Interviewer: The target is an S24 family peptidase from Gammaproteobacteria: MQEPKPNYGELSRYKDFTEEFALIPGYRIQVSAGHGSLNPDQLEPTRHLAFRRKWLKYRGFKEKDLAIVWAKGDSMEPTIHNNDTLVVNMERKKPSDGHIYIFRNGDELFVKRYQSMLGTWRLISDNSFYSDLDIPKEEQHQFEVVGQVVHIAKDLGD

The starting minibinder is: GVLEFQLADNASARVVSRPKQVNIKIDYDGEIYEYIIFLVDRPGEKFSEADKKSIARQLFALLQ

Designer: Every structure and outcome here is a computer prediction, with no lab measurement behind it.

Interviewer: Binder D51, in the helix, hydrogen-bonds to target S12 and R13, forms a salt bridge with R13 and rests against Y14. Is D51S predicted to weaken or strengthen binding?

Designer: Neither; it's steady. Serine only grazes target R13 and Y14, so the aspartate's polar network seems dispensable. A tie leaves the parent sequence, the best so far, unchanged.

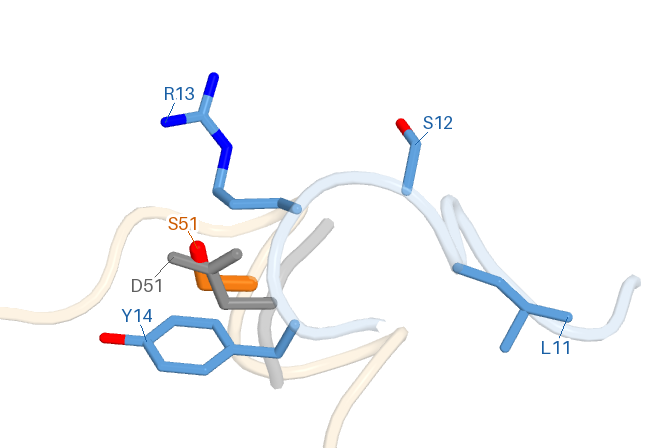
D51S, with the old side chain gray, the new one orange, and target S12, R13 and Y14 blue. Only one of the repeated predictions is pictured each time, with dashes for its possible hydrogen bonds; some don't hold up in repeat predictions, and the text doesn't count them.

Interviewer: Consider Q58L, replacing a helix glutamine that hydrogen-bonds to the backbone of target Y14 and F17. Does it raise, lower or preserve predicted binding?

Designer: Preserves it. Leucine cannot make those bonds but lies against target Y14, which may compensate.

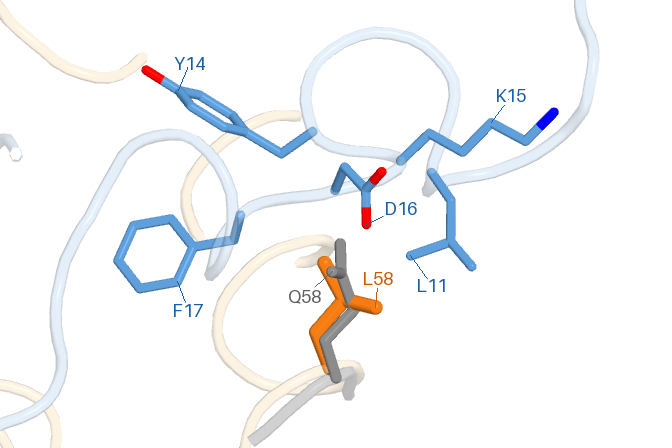
Q58L beside target Y14 and F17.

Interviewer: Binder loop residue E45 hydrogen-bonds to target Y14 and pairs with R52. Is the E45W mutant predicted to bind better, worse or the same as the parent sequence?

Designer: The same. Tryptophan leans on both partners, plausibly trading polar attraction for a similar amount of packing.

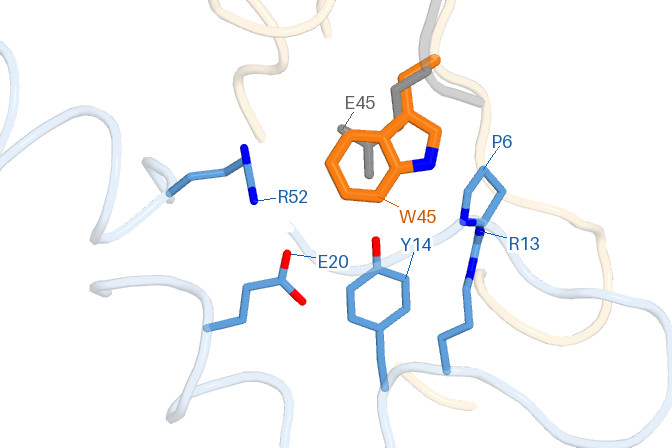
E45W with target Y14 and R52.

Interviewer: Y35, on the binder's fourth strand, touches target H48. Does Y35M weaken or strengthen modelled binding?

Designer: Neither. Methionine reaches target F17, L23 and A50, while binder L59 loses F17 and L23. Packing appears to be redistributed with no net gain.

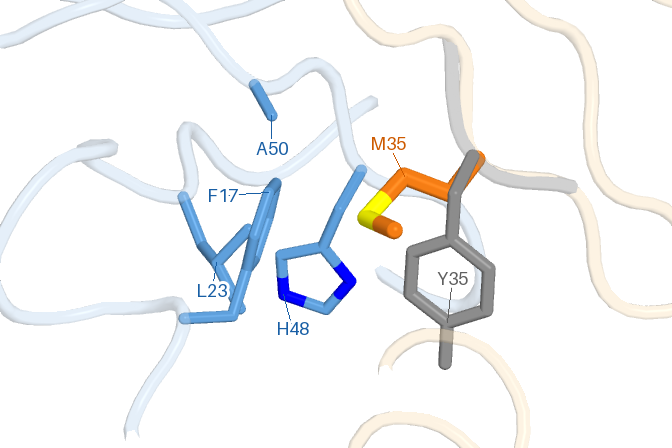
Y35M among target F17, L23, H48 and A50.

Interviewer: Consider R42E. This binder loop arginine pairs with target E20 but sits against the similarly charged R52. Does reversing its charge raise, lower or preserve predicted binding?

Designer: Preserves it. Glutamate pairs with target K54 instead, so one salt bridge may stand in for another.

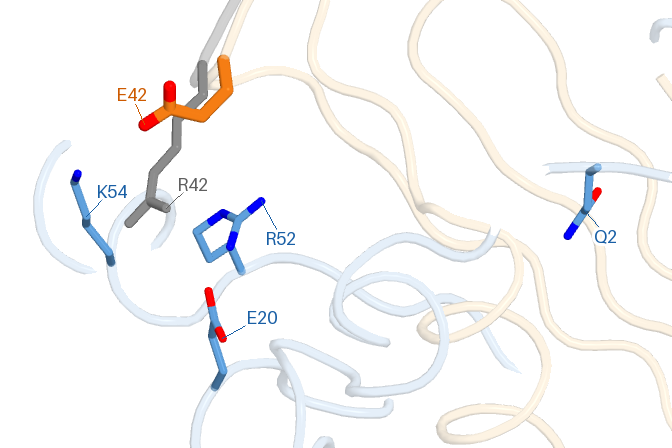
R42E near target E20, R52 and K54.

Interviewer: And R42K, which keeps the positive charge near target E20 and R52? Is its computed binding better, worse or the same?

Designer: The same. Lysine finds no lasting partner, which suggests that this position contributes little.

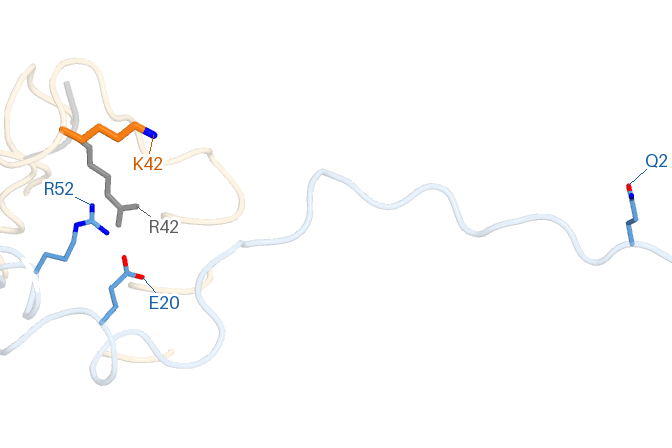
R42K near target E20 and R52.

Interviewer: Back to binder D51 and its contacts with target S12, R13 and Y14. Does the bulkier D51Y weaken or strengthen predicted binding?

Designer: Neither. Tyrosine just brushes target Y14, F17 and E20, and binder E45, F47 and I55 lose contact with Y14. The contacts don't explain why those losses are tolerated.

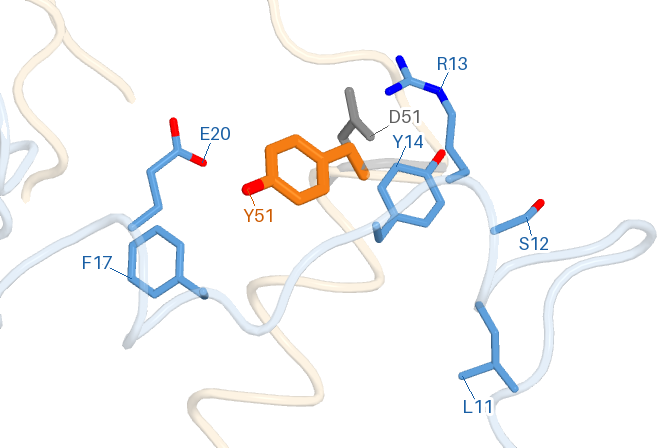
D51Y with target Y14, F17 and E20.

Interviewer: Consider F38M. On the fourth strand, the phenylalanine meets target L49, F51, H151 and A153, and its backbone bonds to that of target A50. Does the substitution raise, lower or preserve predicted binding?

Designer: Raises it, and this mutant becomes the parent sequence. Methionine keeps all those contacts except H151. A flexible hydrophobic chain may fit this patch more comfortably than a rigid ring, though the contacts alone don't establish that.

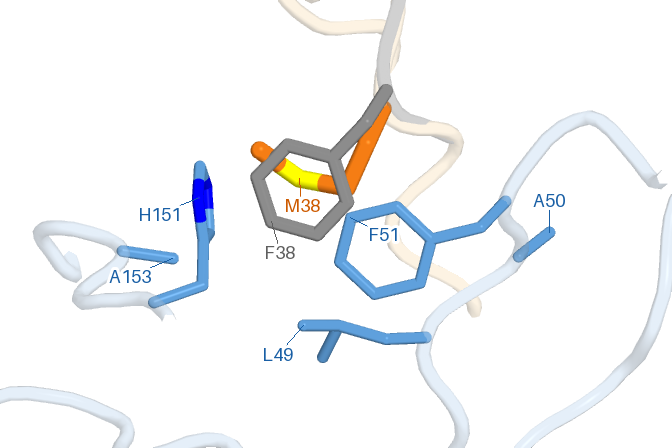
F38M against target L49, F51, H151 and A153.

Interviewer: The binder's own A50, in the helix, skims target E10, L11 and S12. Is A50Q expected to bind better, worse or the same?

Designer: The same. Glutamine reaches target E10 and hydrogen-bonds to its backbone. A bond to a loop may barely repay the cost of displacing water.

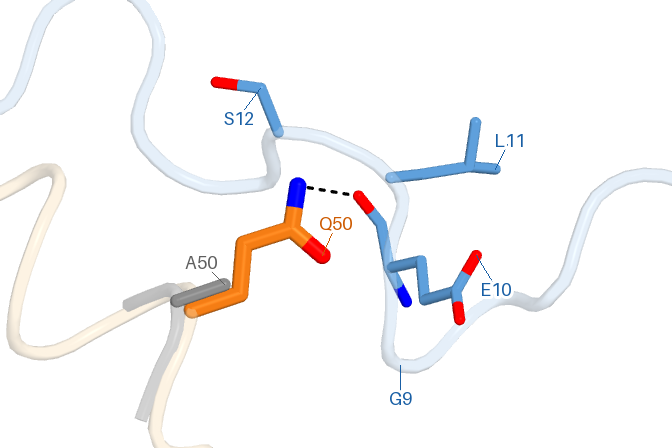
A50Q beside target E10, L11 and S12.

Interviewer: Binder L59, further along the helix, nestles against target F17 and L23. Does L59K weaken or strengthen predicted binding?

Designer: Weakens it greatly, so leucine stays. The mutant cannot be placed reliably on the target, leaving its contacts unknown. The likely problem is burying a charge among hydrophobic side chains.

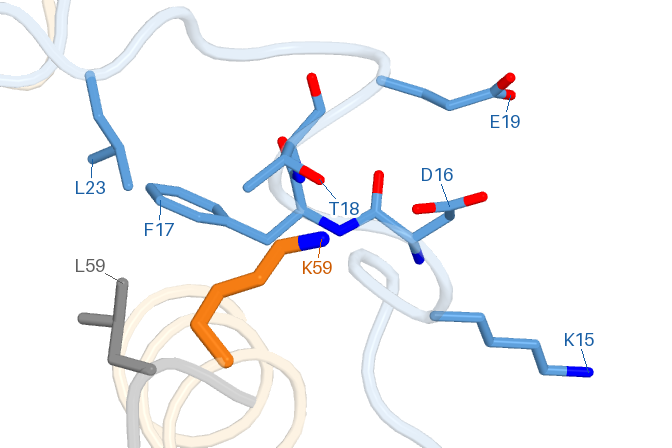
L59K laid onto the parent sequence's pose, near target F17 and L23.

Interviewer: Consider D41N. This binder loop aspartate touches target W55 and forms a salt bridge with R52. Does neutralizing it raise, lower or preserve modelled binding?

Designer: Preserves it. Asparagine keeps W55 and lets go of R52, so that bridge looks optional.

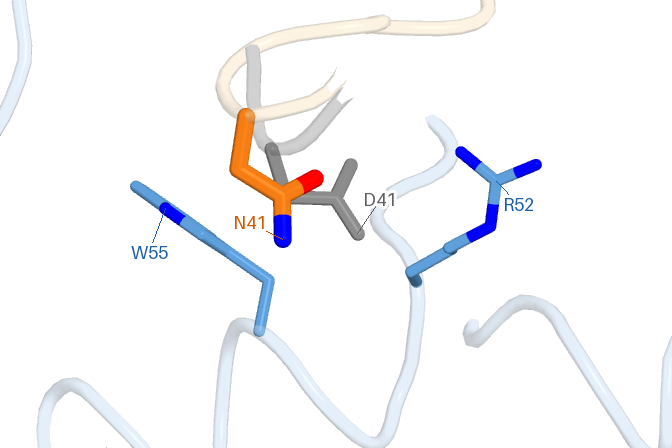
D41N with target R52 and W55.

Interviewer: Binder E34, on the fourth strand, pairs its charge with target R47 and its backbone with T46 and H48. Is predicted binding better, worse or the same for E34M?

Designer: The same. The salt bridge goes, but the backbone hydrogen bonds remain, and they are probably what matters here.

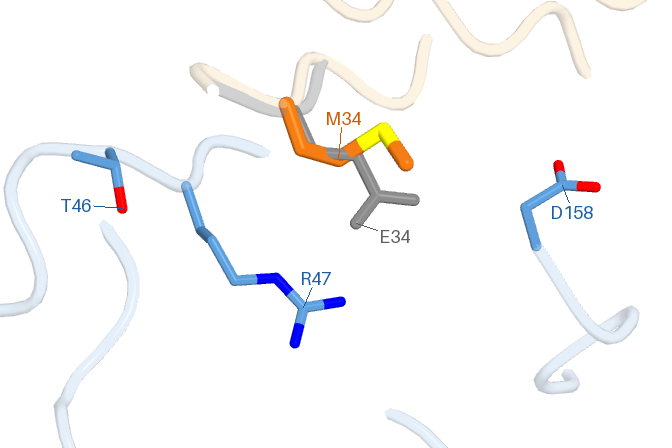
E34M beside target T46 and R47.

Interviewer: On that strand, binder I37 contacts target F17, F21 and A50. Does I37W weaken or strengthen computed binding?

Designer: Weakens it, so isoleucine stays. Tryptophan keeps those partners and adds target L23, but binder L59 loses L23 and binder L39 loses target F21. The large ring may crowd an already filled space.

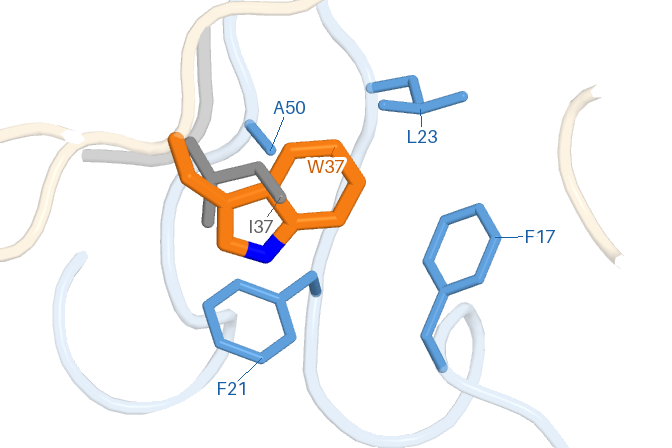
I37W among target F17, F21, L23 and A50.

Interviewer: Consider R18H, on the binder's second strand, where arginine forms a salt bridge with target D158. Does it raise, lower or preserve predicted binding?

Designer: Preserves it. Histidine hydrogen-bonds to D158 and touches target L156, apparently an even exchange.

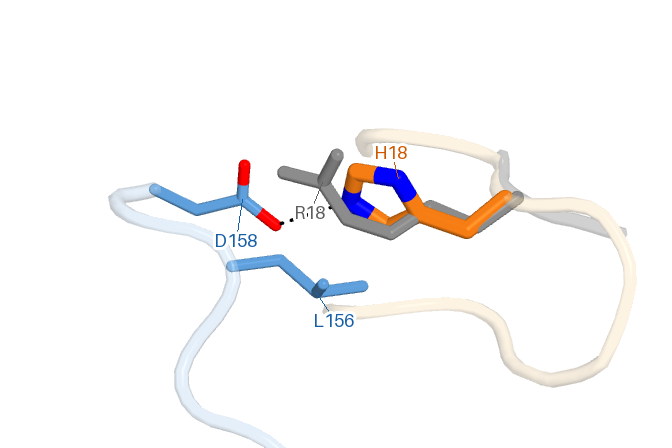
R18H with target L156 and D158.

Interviewer: With M38 in place, binder D51 still engages target S12, R13 and Y14. Is D51Y now predicted to bind better, worse or the same?

Designer: The same again. This time tyrosine settles against target Y14, but the position seems indifferent to both small and large replacements.

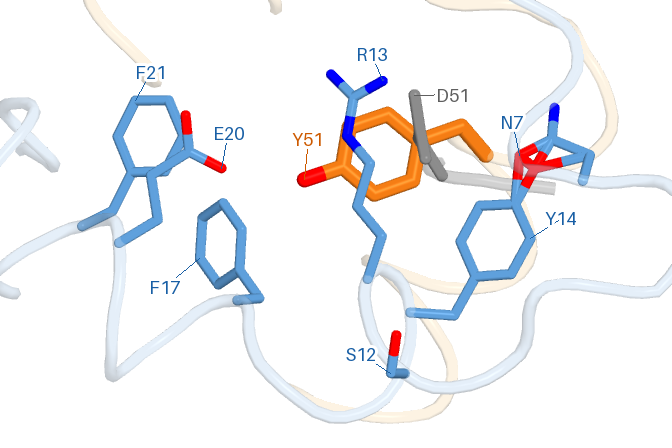
D51Y near target S12, R13 and Y14.

Interviewer: Binder K25, on the third strand, has no stable target contact in the parent sequence. Does K25H weaken or strengthen modelled binding?

Designer: Neither. Histidine makes none either, so there is presumably little to gain or lose.

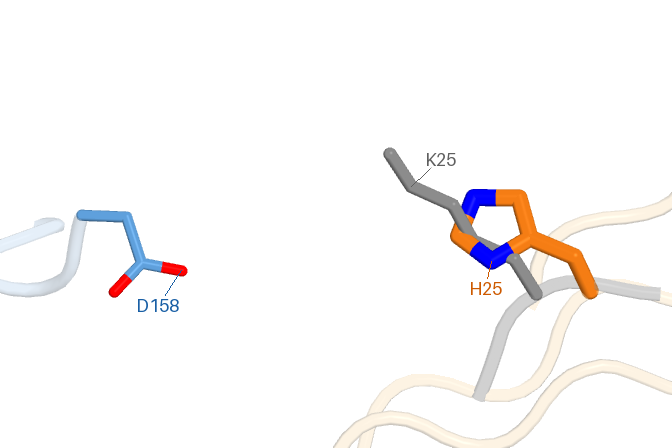
K25H with target D158.

Interviewer: Consider Q21Y on the same strand, where glutamine only grazes target K154. Does it raise, lower or preserve predicted binding?

Designer: Raises it, so Y21 joins M38 in the parent sequence. Tyrosine lies against target L156, which binder M38 now reaches too, and binder Y35 gains target L23. Some contacts disappear, including binder R18's bridge to target D158, but better cover for the hydrophobic L156 plausibly outweighs them.

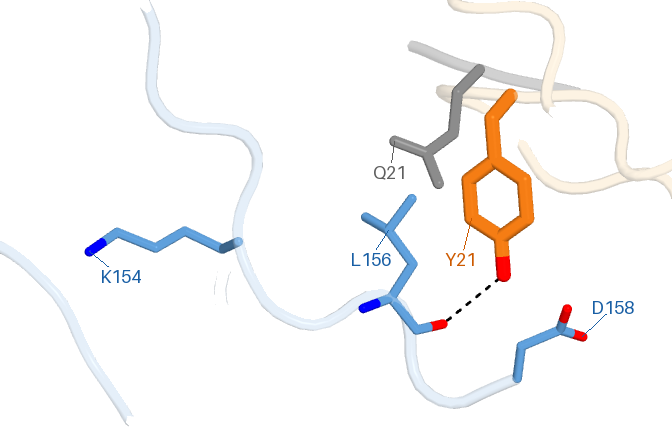
Q21Y beside target K154, L156 and D158.

Interviewer: Binder S54, in the helix, hydrogen-bonds to the backbone of target Y14. Is S54Y expected to bind better, worse or the same?

Designer: The same. Tyrosine gives up that bond and rests on target L11 and S12, changes that may cancel.

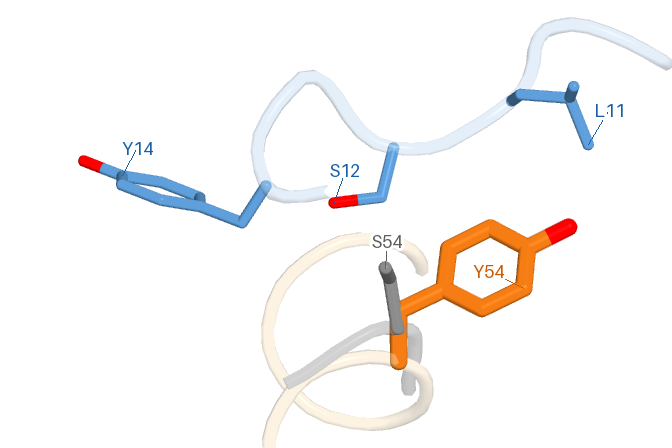
S54Y with target L11, S12 and Y14.

Interviewer: Binder D41 still pairs with target R52 and touches W55. Does D41W weaken or strengthen predicted binding?

Designer: Neither. Tryptophan spreads across target R52, K54, W55 and Y58 without the salt bridge. Since asparagine also ties, neither charge nor extra surface seems decisive here.

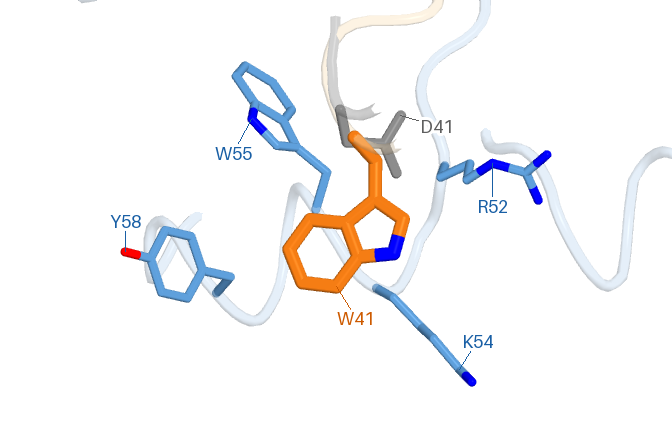
D41W against target R52, K54, W55 and Y58.

Interviewer: Which design comes out best overall?

Designer: The one carrying F38M and Q21Y. It is predicted to bind far better than the start, with a confidently modelled interface: GVLEFQLADNASARVVSRPKYVNIKIDYDGEIYEYIIMLVDRPGEKFSEADKKSIARQLFALLQ

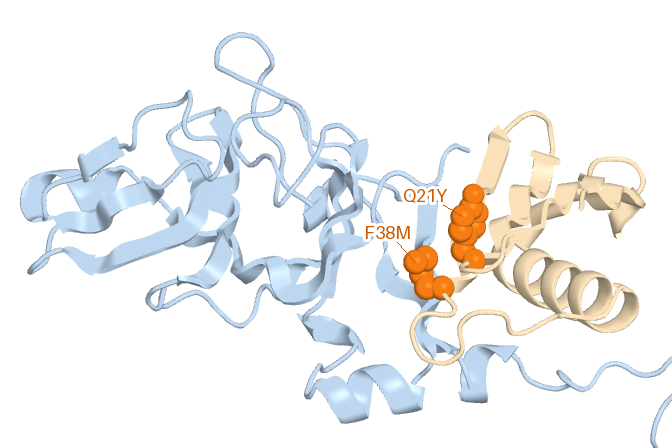
The final complex, with the target pale blue, the binder pale orange, and binder Y21 and M38 as orange spheres.

Interviewer: What does this target want from a binder?

Designer: The predictions favor a strand whose backbone, at binder positions 34, 36 and 38, pairs with target T46, H48 and A50, with hydrophobic side chains on both faces. On one face, binder I36 and a flexible M38 cover target L49 and L156, helped at L156 by an aromatic Y21. On the other, binder I37 joins I55 and L59 from the helix against the patch formed by target F17, F21 and L23.

That patch appears to suit medium-sized aliphatic side chains, so avoid a charge like lysine's at binder position 59 and tryptophan's bulk at 37. The polar side chains at binder positions 18, 34, 41, 42, 45, 51, 54 and 58 can each be replaced with little predicted effect. Overall, the predictions favor a good hydrophobic fit over any single salt bridge or simply touching more of the target.